Side-chain changes in a minibinder against a chagasin-domain protein

The target is a bacterial protein containing a chagasin domain, from proteinase inhibitor family I42. Its site is a surface of strands and adjoining loops, where aromatic and aliphatic side chains lie among polar and charged ones.

Target sequence: MSVGVPGGYSGWSFDLTSEATGVFREALQGVVGVEYEPFAFATQVVEGVNYSFLAKARPVVPDPQLNVAQVHVFAPLPGQGSPKLEGIEVIQP

Starting binder, a helical design of 85 residues: REDLLERLRRLFVRELARSEDRPFTRSEIKVAFYAFEIYEALDEGDIERAERLLERLKEETKFVRVDSVFTELVKVVAQIVEELR

A model of the two together, with the target as the first chain:
């Protein structure tokens, strides 16, 4: 039975939709020390949606070194809760 | 000028049309990051930043496959920067 078995991730989209941007913003509420600006995302359908974002990571310091990060977010089905930050992997350029 | 930026956007979309569930390598992620940064710099008219980023993009491209869409991306980006200089 394939019910509940996650499919593969989509290809990367560099066109940040309002929906994806909202998911990102809500999941990263309260994160401090680094500013993250998403520029790409991919999705995986589960019971909800797993997002994989690529984001610019700018530490909140003078003359910051800009990094790229992969940010994982789970967005529940509508009415089943708020997007949750699952992890951040910083990839130094 | 606007046609060149649209060409760049289409190249990103073509990459997204690939139906493989292979994640990008670290180098491919960096190439995508620098290309997007260059696109934004060019859209803002900041040619000097685009040129600096292009040098970083060219260095990172040495670590991606030669006949990949990422190599084509670098060529397109380099052409756009030269034409807008």
């Amino acid at each position: 039975m394939s019910v509940g078995v996650p499919g593969g991730y989509s290809g990367w989209s560099f066109d940040l939709t309002s929906e994806a941007t909202g998911v990102f913003r809500e999941a990263l509420q309260g994160v401090v020390g680094v500013e993250y600006e998403p520029f790409a995302f991919a999705t995986q359908v589960v019971e909800g949606v797993n997002y994989s974002f690529l984001a610019k990571a700018r530490p909140v310091v003078p003359d910051p070194q800009l990094n790229v990060a992969q940010v994982h977010v789970f967005a529940p089905l509508p009415g089943q809760g708020s997007p949750k930050l699952e992890g951040i992997e910083v990839i130094q350029p | 000028r606007e046609d060149l930026l649209e060409r760049l956007r289409r190249l990103f979309v073509r990459e997204l049309a690939r139906s493989e569930d292979r994640p990008f390598t670290r180098s491919e992620i960096k190439v995508a990051f620098y290309a997007f940064e260059i696109y934004e710099a060019l859209d803002e008219g900041d040619i000097e930043r685009a040129e600096r980023l292009l040098e970083r993009l060219k260095e990172e491209t040495k670590f991606v496959r030669v006949d990949s869409v990422f190599t084509e991306l670098v060529k397109v980006v380099a052409q756009i920067v030269e034409e807008l200089r």

Every structure here, and every gain, loss or lack of change, is computed rather than measured. Each step mutates the binder and is compared with the parent sequence, the best design up to that point. Residues belong to the binder unless identified as the target's.

The first step puts glutamine in place of Leu16, methionine in place of Phe24 and tyrosine in place of Phe33. Predicted binding is reduced. In the parent, Leu16 on helix 1 meets target Phe14, the loop residue Phe24 meets target Trp12, and Phe33 on helix 2 sits among target Phe39, Lys56, Leu66, Val68 and Pro93. Added polarity may suit these largely nonpolar contacts poorly, though the variant cannot be placed reliably.

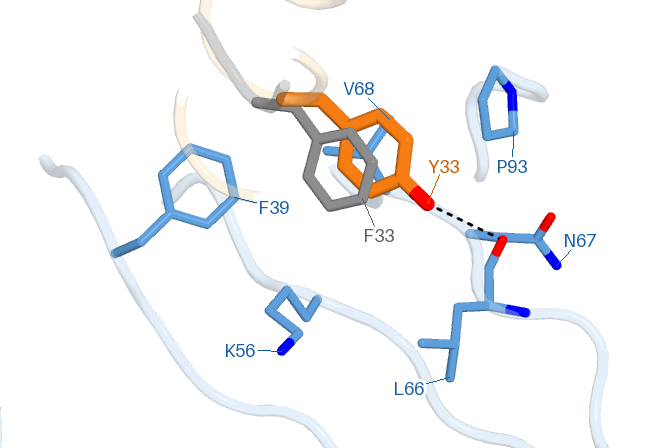
Tyrosine in place of Phe33, with the old side chain gray, the new one orange, and target residues including Phe39, Leu66 and Val68 blue. Only one of the repeated predictions is pictured each time, with dashes for its possible hydrogen bonds; some don't hold up in repeat predictions, and the text doesn't count them.

With tryptophan in place of Arg18, arginine in place of Glu37 and aspartate in place of Glu40, the design ranks lower. Arg18 has no lasting target contact, but both glutamates on helix 2 form salt bridges with target Lys56. The new arrangement is uncertain; reversing one charge and shortening the other side chain plausibly disrupts that pairing.

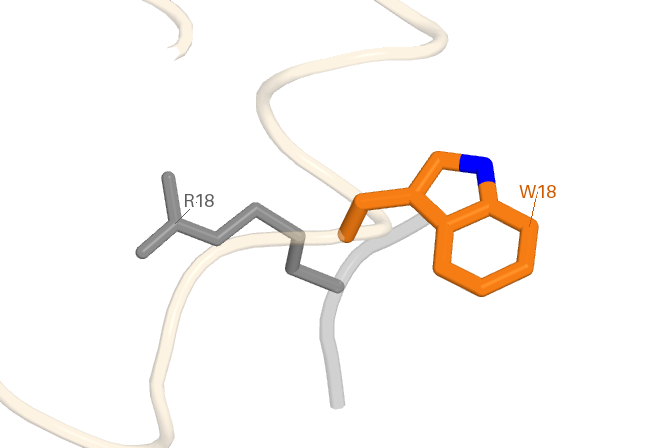
Tryptophan in place of Arg18, overlaid on the parent's pose, with no target residue near enough to draw.

Next come lysine in place of Phe24, methionine in place of Phe33 and aspartate in place of Glu37. Predicted binding is weaker, with no dependable binding geometry. The rings that met target Trp12 and Phe39 are gone, and the acid facing target Lys56 has less reach. Any of these could contribute.

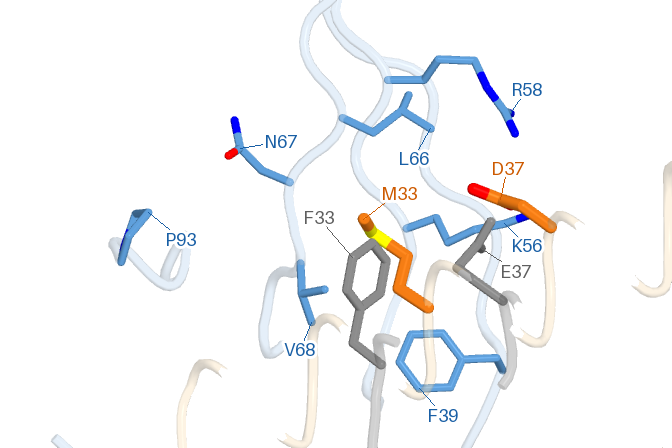
Methionine in place of Phe33 and aspartate in place of Glu37, near target Phe39, Lys56 and Val68.

Arginine in place of Lys30, alone, is predicted to destabilize the complex. This helix 2 lysine lies against target Ile91 and Pro93 and hydrogen bonds to the backbone of target Gln92. Since the charge is conserved, the broader guanidinium group may be the difficulty, although its contacts are unresolved.

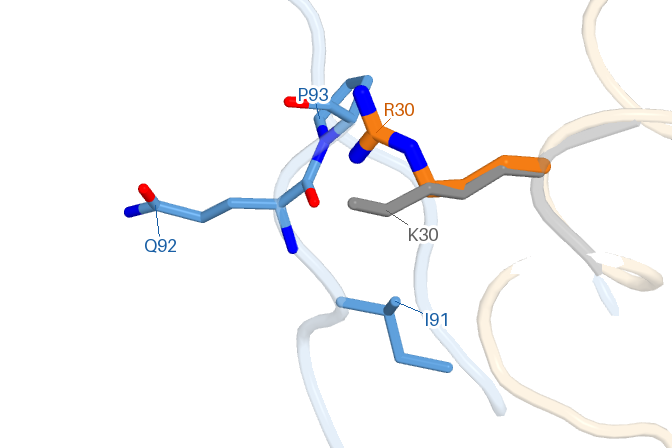
Arginine in place of Lys30, overlaid on the parent's pose beside target Ile91, Gln92 and Pro93.

Combining leucine in place of Phe12, tyrosine in place of Arg18 and tryptophan in place of Phe33 reduces predicted binding. Phe12 on helix 1 rests against target Phe14. Leucine may cover that ring less well, or tryptophan may crowd the patch around target Phe39 and Val68. No trustworthy model of this complex emerges to help decide.

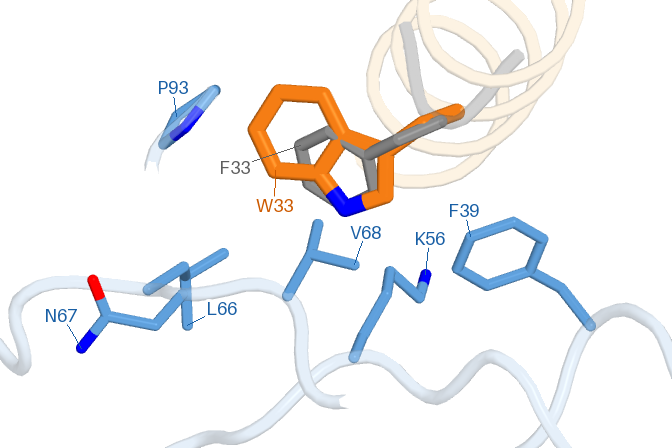
Tryptophan in place of Phe33, with target Phe39, Leu66, Val68 and Pro93.

The next step puts asparagine in place of Val13, valine in place of Ala32 and tryptophan in place of Tyr34. Predicted binding is improved. On helix 2, Ala32 only grazed target Phe14 and Phe39, whereas valine sits against Phe14, and tryptophan keeps tyrosine's contact with target Pro93. Position 13 gains a faint contact with target Trp12. Fuller nonpolar packing is a reasonable explanation, though no mutation is isolated. All three enter the parent sequence.

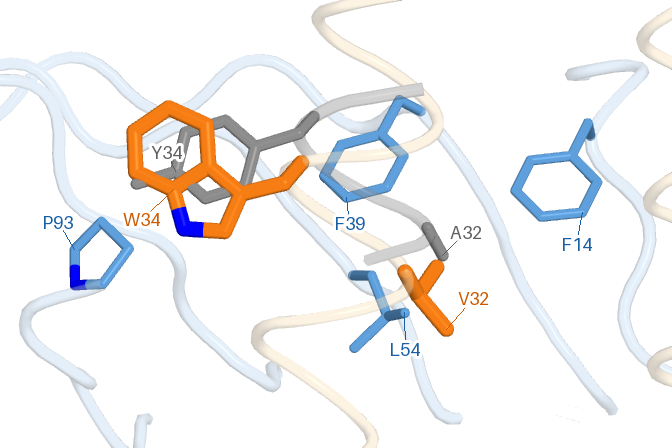
Valine in place of Ala32 and tryptophan in place of Tyr34, with target Phe14, Phe39, Leu54 and Pro93.

Methionine in place of Leu5 leaves predicted binding essentially unchanged. Neither side chain at this helix 1 position engages the target steadily, and both are hydrophobic. The parent keeps leucine.

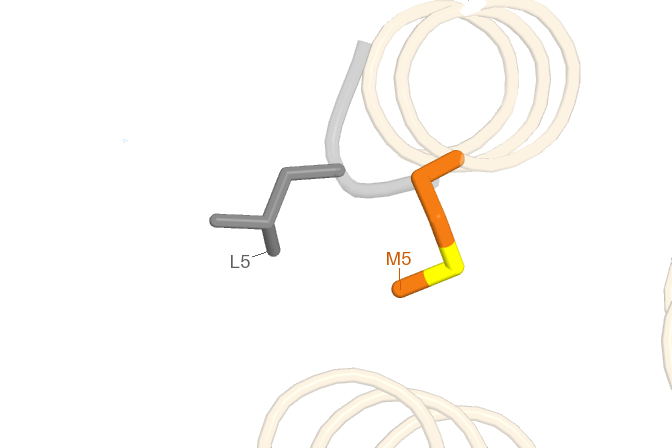
Methionine in place of Leu5, with the old binder overlaid on the new pose and no target residue near enough to draw.

A variant with arginine in place of Leu5, leucine in place of Phe12 and glutamine in place of Arg56 ranks far lower. It gives up the ring against target Phe14 and the helix 3 arginine that hydrogen bonds to the backbone of target Pro93. A charge at position 5 might also disturb the binder's own packing. Its placement is too uncertain to interpret.

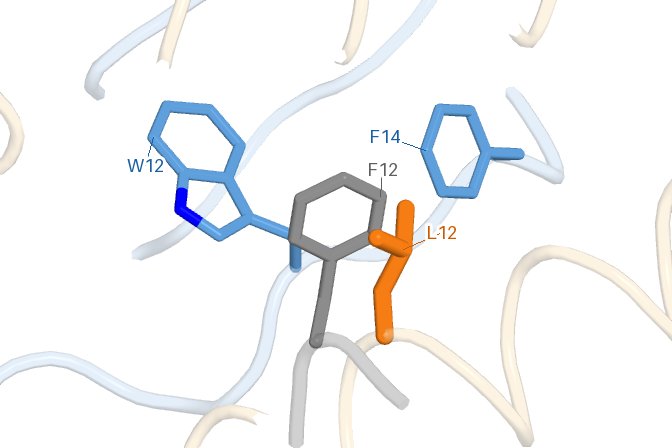
Leucine in place of Phe12, overlaid on the parent's pose near target Trp12 and Phe14.

Asparagine in place of Phe12, by itself, makes predicted binding much weaker. No convincing bound arrangement remains. A small polar amide probably cannot replace the broad hydrophobic surface that phenylalanine presents to target Phe14.

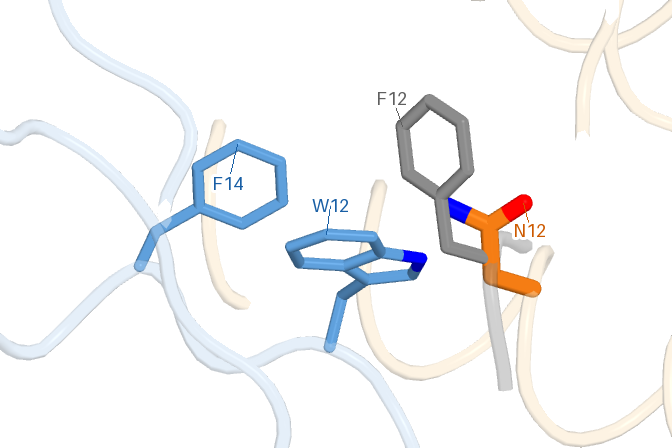
Asparagine in place of Phe12, overlaid on the parent's pose near target Trp12 and Phe14.

Histidine in place of Phe12, lysine in place of Leu16 and tyrosine in place of Glu37 together greatly reduce predicted binding. The new contacts cannot be assigned. The mutations bring a more polar ring to target Phe14, add charge where leucine brushed target Trp12, and remove a salt bridge to target Lys56, so several losses may add up.

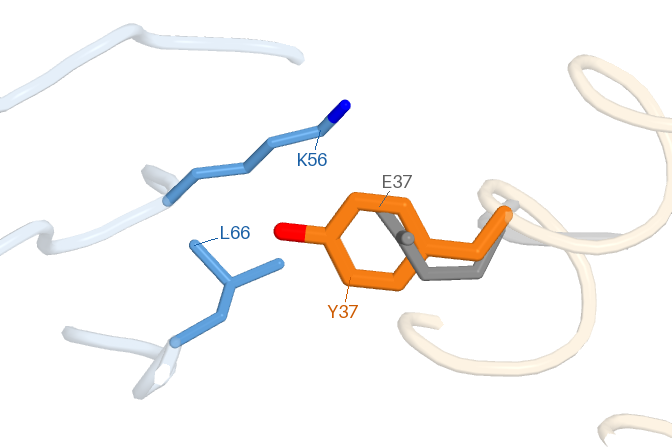
Tyrosine in place of Glu37, overlaid on the parent's pose beside target Lys56 and Leu66.

With valine in place of Glu20, glutamine in place of Phe24 and methionine in place of Phe36, predicted binding is weaker. Glu20 in the loop has no regular target partner, but Phe24 meets target Trp12, and Phe36 on helix 2 spans target Phe14, Phe39 and Lys56. Lost hydrophobic coverage is a possible cause, with the variant's orientation left in doubt.

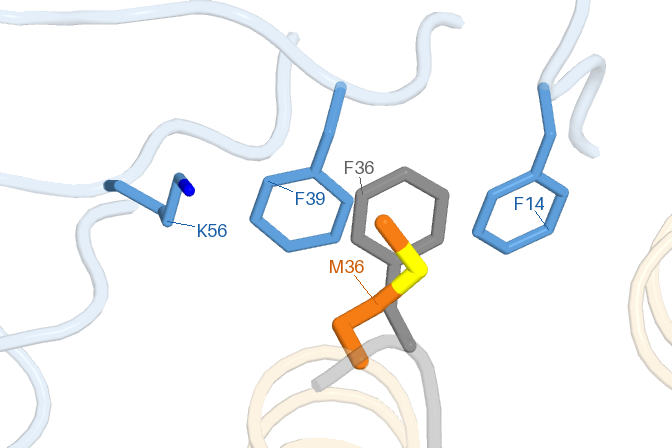
Methionine in place of Phe36, with target Phe14, Phe39 and Lys56.

Valine in place of Leu16, leucine in place of Val32 and aspartate in place of Glu60 are predicted to destabilize the complex severely. Leu16 and Glu60 only skim target Trp12 and Pro93, respectively, while Val32 sits against target Phe14. Leucine might crowd that spot, and valine and aspartate favor helices less than the residues they replace. Without a reliable structure, these remain guesses.

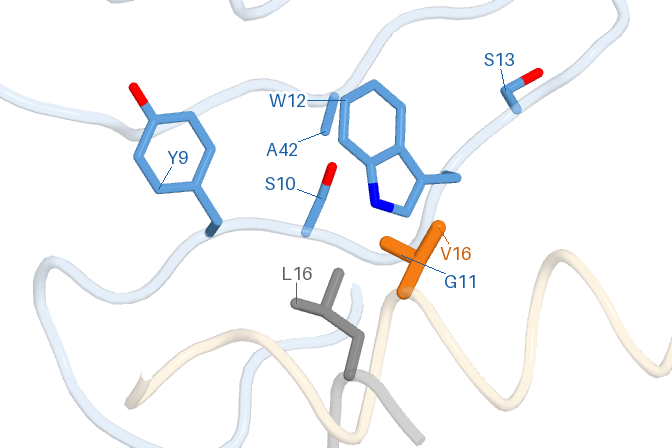
Valine in place of Leu16, overlaid on the parent's pose near target Tyr9, Trp12 and Ser13.

Methionine in place of Glu60 ranks about level with the parent sequence. This helix 3 position loses its marginal contact with target Pro93, while Arg26 gains a salt bridge to target Glu89. The charge at position 60 appears dispensable, but the mutation is not kept.

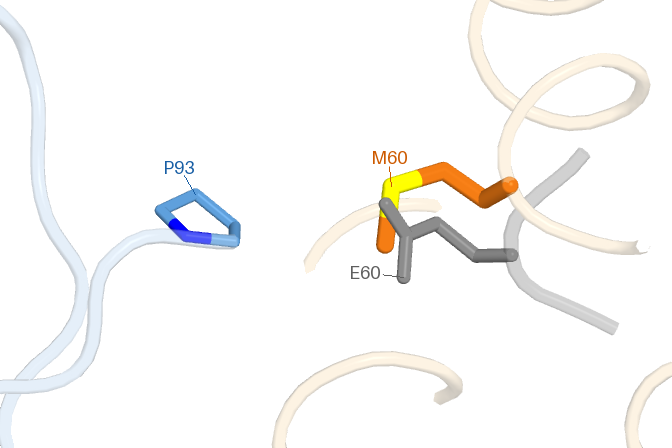
Methionine in place of Glu60, with target Pro93.

The following step combines methionine in place of Leu5, aspartate in place of Asn13 and aspartate in place of Glu60. Predicted binding is sharply reduced, and the binder has no well-defined position. Methionine at position 5 was neutral alone, which points toward the aspartates. Asn13 lightly touches target Trp12, and an acid there might be repelled by target Asp15 on the same loop. However, aspartate at position 60 has now appeared in two large losses.

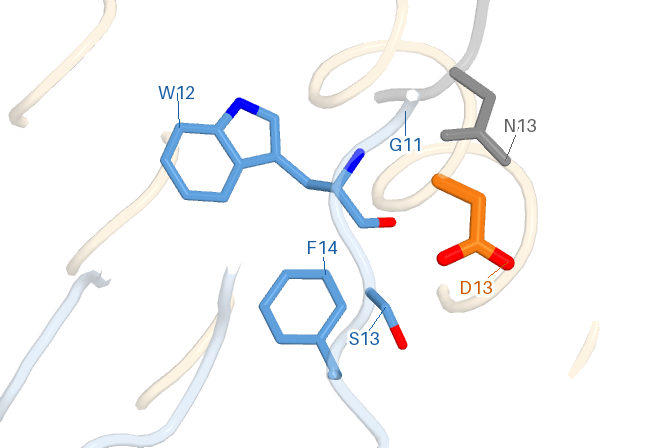
Aspartate in place of Asn13, overlaid on the parent's pose near target Trp12, Ser13 and Phe14.

With glycine in place of Ala17, histidine in place of Pro23 and valine in place of Ile29, predicted binding is much stronger. Neither Ala17 nor Pro23 had a steady target contact. Now Gly17 on helix 1 makes a backbone-to-backbone hydrogen bond with target Trp12, and His23 in the loop rests on target His72 and hydrogen bonds to it and to target Glu89. Val29 on helix 2 keeps the contacts with target Leu54, Val68 and Ile91 and adds target Gln70.

Nearby, Asn13 gains hydrogen bonds to target Asp15 and the backbone of target Phe14, and the Asp21 backbone bonds to target Trp12. Adding glycine and removing proline may free the chain to settle against the target, although the credit cannot be divided. All three mutations are carried forward.

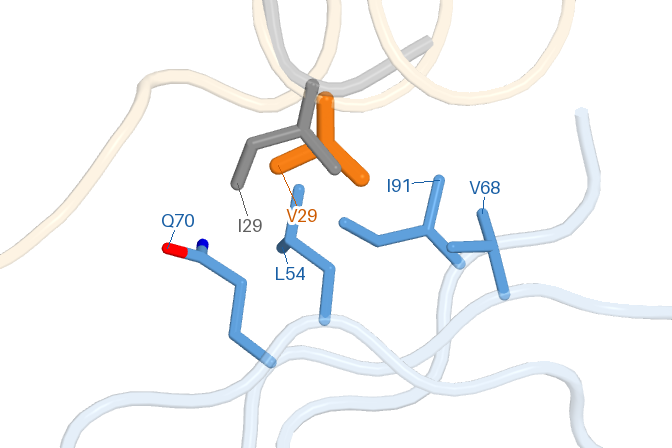
Valine in place of Ile29, with target Leu54, Val68, Gln70 and Ile91.

Tyrosine in place of Asp21, aspartate in place of Arg26 and tryptophan in place of Phe36 leave predicted binding about the same. Position 21 still bonds to target Trp12 through its backbone, which may explain its tolerance. Position 26 stays against target Ile91, and Trp36 covers target Phe14 and Phe39 but not Lys56. Gly17 loses its bond to target Trp12 and Val29 its contact with target Leu54, without evident net cost. The parent sequence stays.

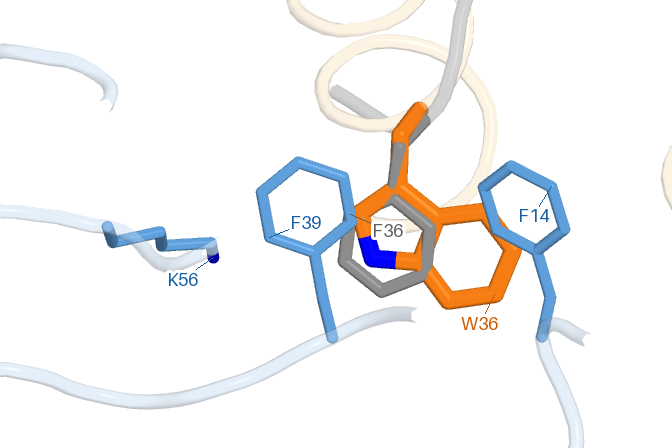
Tryptophan in place of Phe36, with target Phe14, Phe39 and Lys56.

Leucine in place of Phe24 greatly improves predicted binding. Both residues lie against target Trp12 and Leu54 and make a backbone hydrogen bond to target Gln70, so their own contacts do not explain the gain. Elsewhere in the loop, Ser19 gains hydrogen bonds to target Tyr9 and the backbone of target Trp12, and Arg22 meets target Asn50, while His23 loses its hydrogen bond to target His72. A smaller side chain that is still hydrophobic may let the loop seat better. Leucine joins the parent sequence.

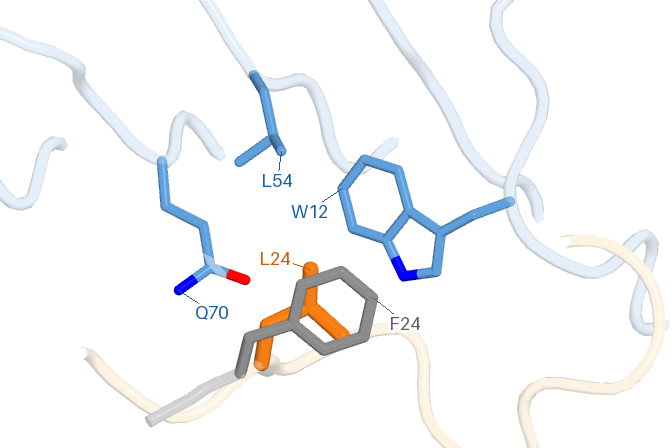
Leucine in place of Phe24, with target Trp12, Leu54 and Gln70.

A design with methionine in place of Phe12, lysine in place of Arg22 and leucine in place of Phe70 ranks about the same and is not adopted. Methionine maintains the contact with target Phe14, suggesting that a ring is not essential in this parent. Lys22 keeps the backbone bond to target Ser52 but trades arginine's side-chain contacts with target Tyr9, Asn50 and Ser52 for target Gln44. Ser19 loses its hydrogen bonds to the target, and position 70 on helix 4 remains unengaged.

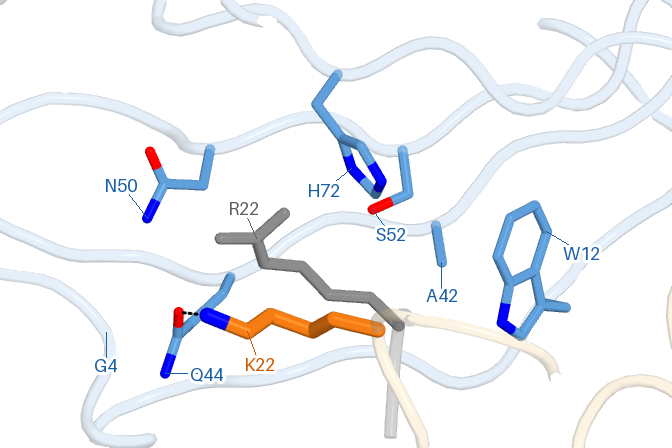
Lysine in place of Arg22, with target residues including Gln44, Asn50 and Ser52.

Lysine in place of Glu37 makes predicted binding far weaker. The glutamate's salt bridge with target Lys56 is no longer possible, and the variant has no reliable placement. Repulsion between the two lysines probably adds to the loss.

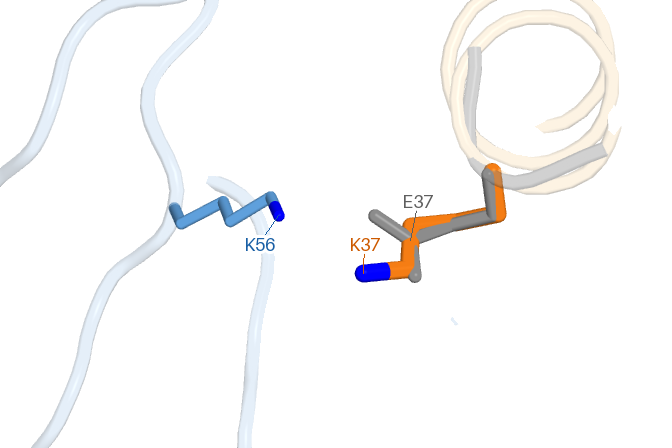
Lysine in place of Glu37, overlaid on the parent's pose beside target Lys56.

The best design overall is the parent sequence established by leucine at position 24. It differs from the start by Asn13, Gly17, His23, Leu24, Val29, Val32 and Trp34, ranks far higher, and has a confidently predicted interface.

Final sequence: REDLLERLRRLFNRELGRSEDRHLTRSEVKVVFWAFEIYEALDEGDIERAERLLERLKEETKFVRVDSVFTELVKVVAQIVEELR

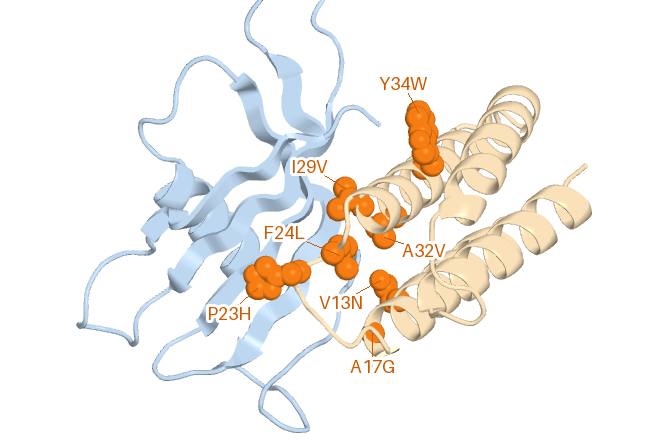
The whole final complex, with the target pale blue, the binder pale orange, and side chains that differ from the start as orange spheres.

The predictions favor a hydrophobic face across helices 1 and 2. Phe12, Leu16, Val32 and Phe36 gather around target Phe14, while Val29 and Phe33 cover the surface around target Val68. Lys30 and Trp34 lie against target Pro93. Position 12 appears to need a sizeable nonpolar side chain, with methionine tolerated in one combination, and position 36 similarly accommodates tryptophan. Beside this face, the favored designs keep Glu37 and Glu40 paired with target Lys56.

They also favor close hydrogen bonding from helix 1 and the following loop, much of it through backbone atoms around target Trp12. Asn13 supplies a neutral partner for target Asp15. Gly17, His23 and Val29 are supported as a group, while leucine at position 24, against target Trp12 and Leu54, is supported by a single mutation in that background.

The clearest things to avoid, by these predictions, are a small polar residue at position 12, a positive charge at position 37 and arginine at position 30. Polar residues at positions 16 and 24, replacements for Phe33, leucine at position 12 or 32, and aspartate at position 13 or 60 also deserve caution, though their predicted losses come only from combined mutations.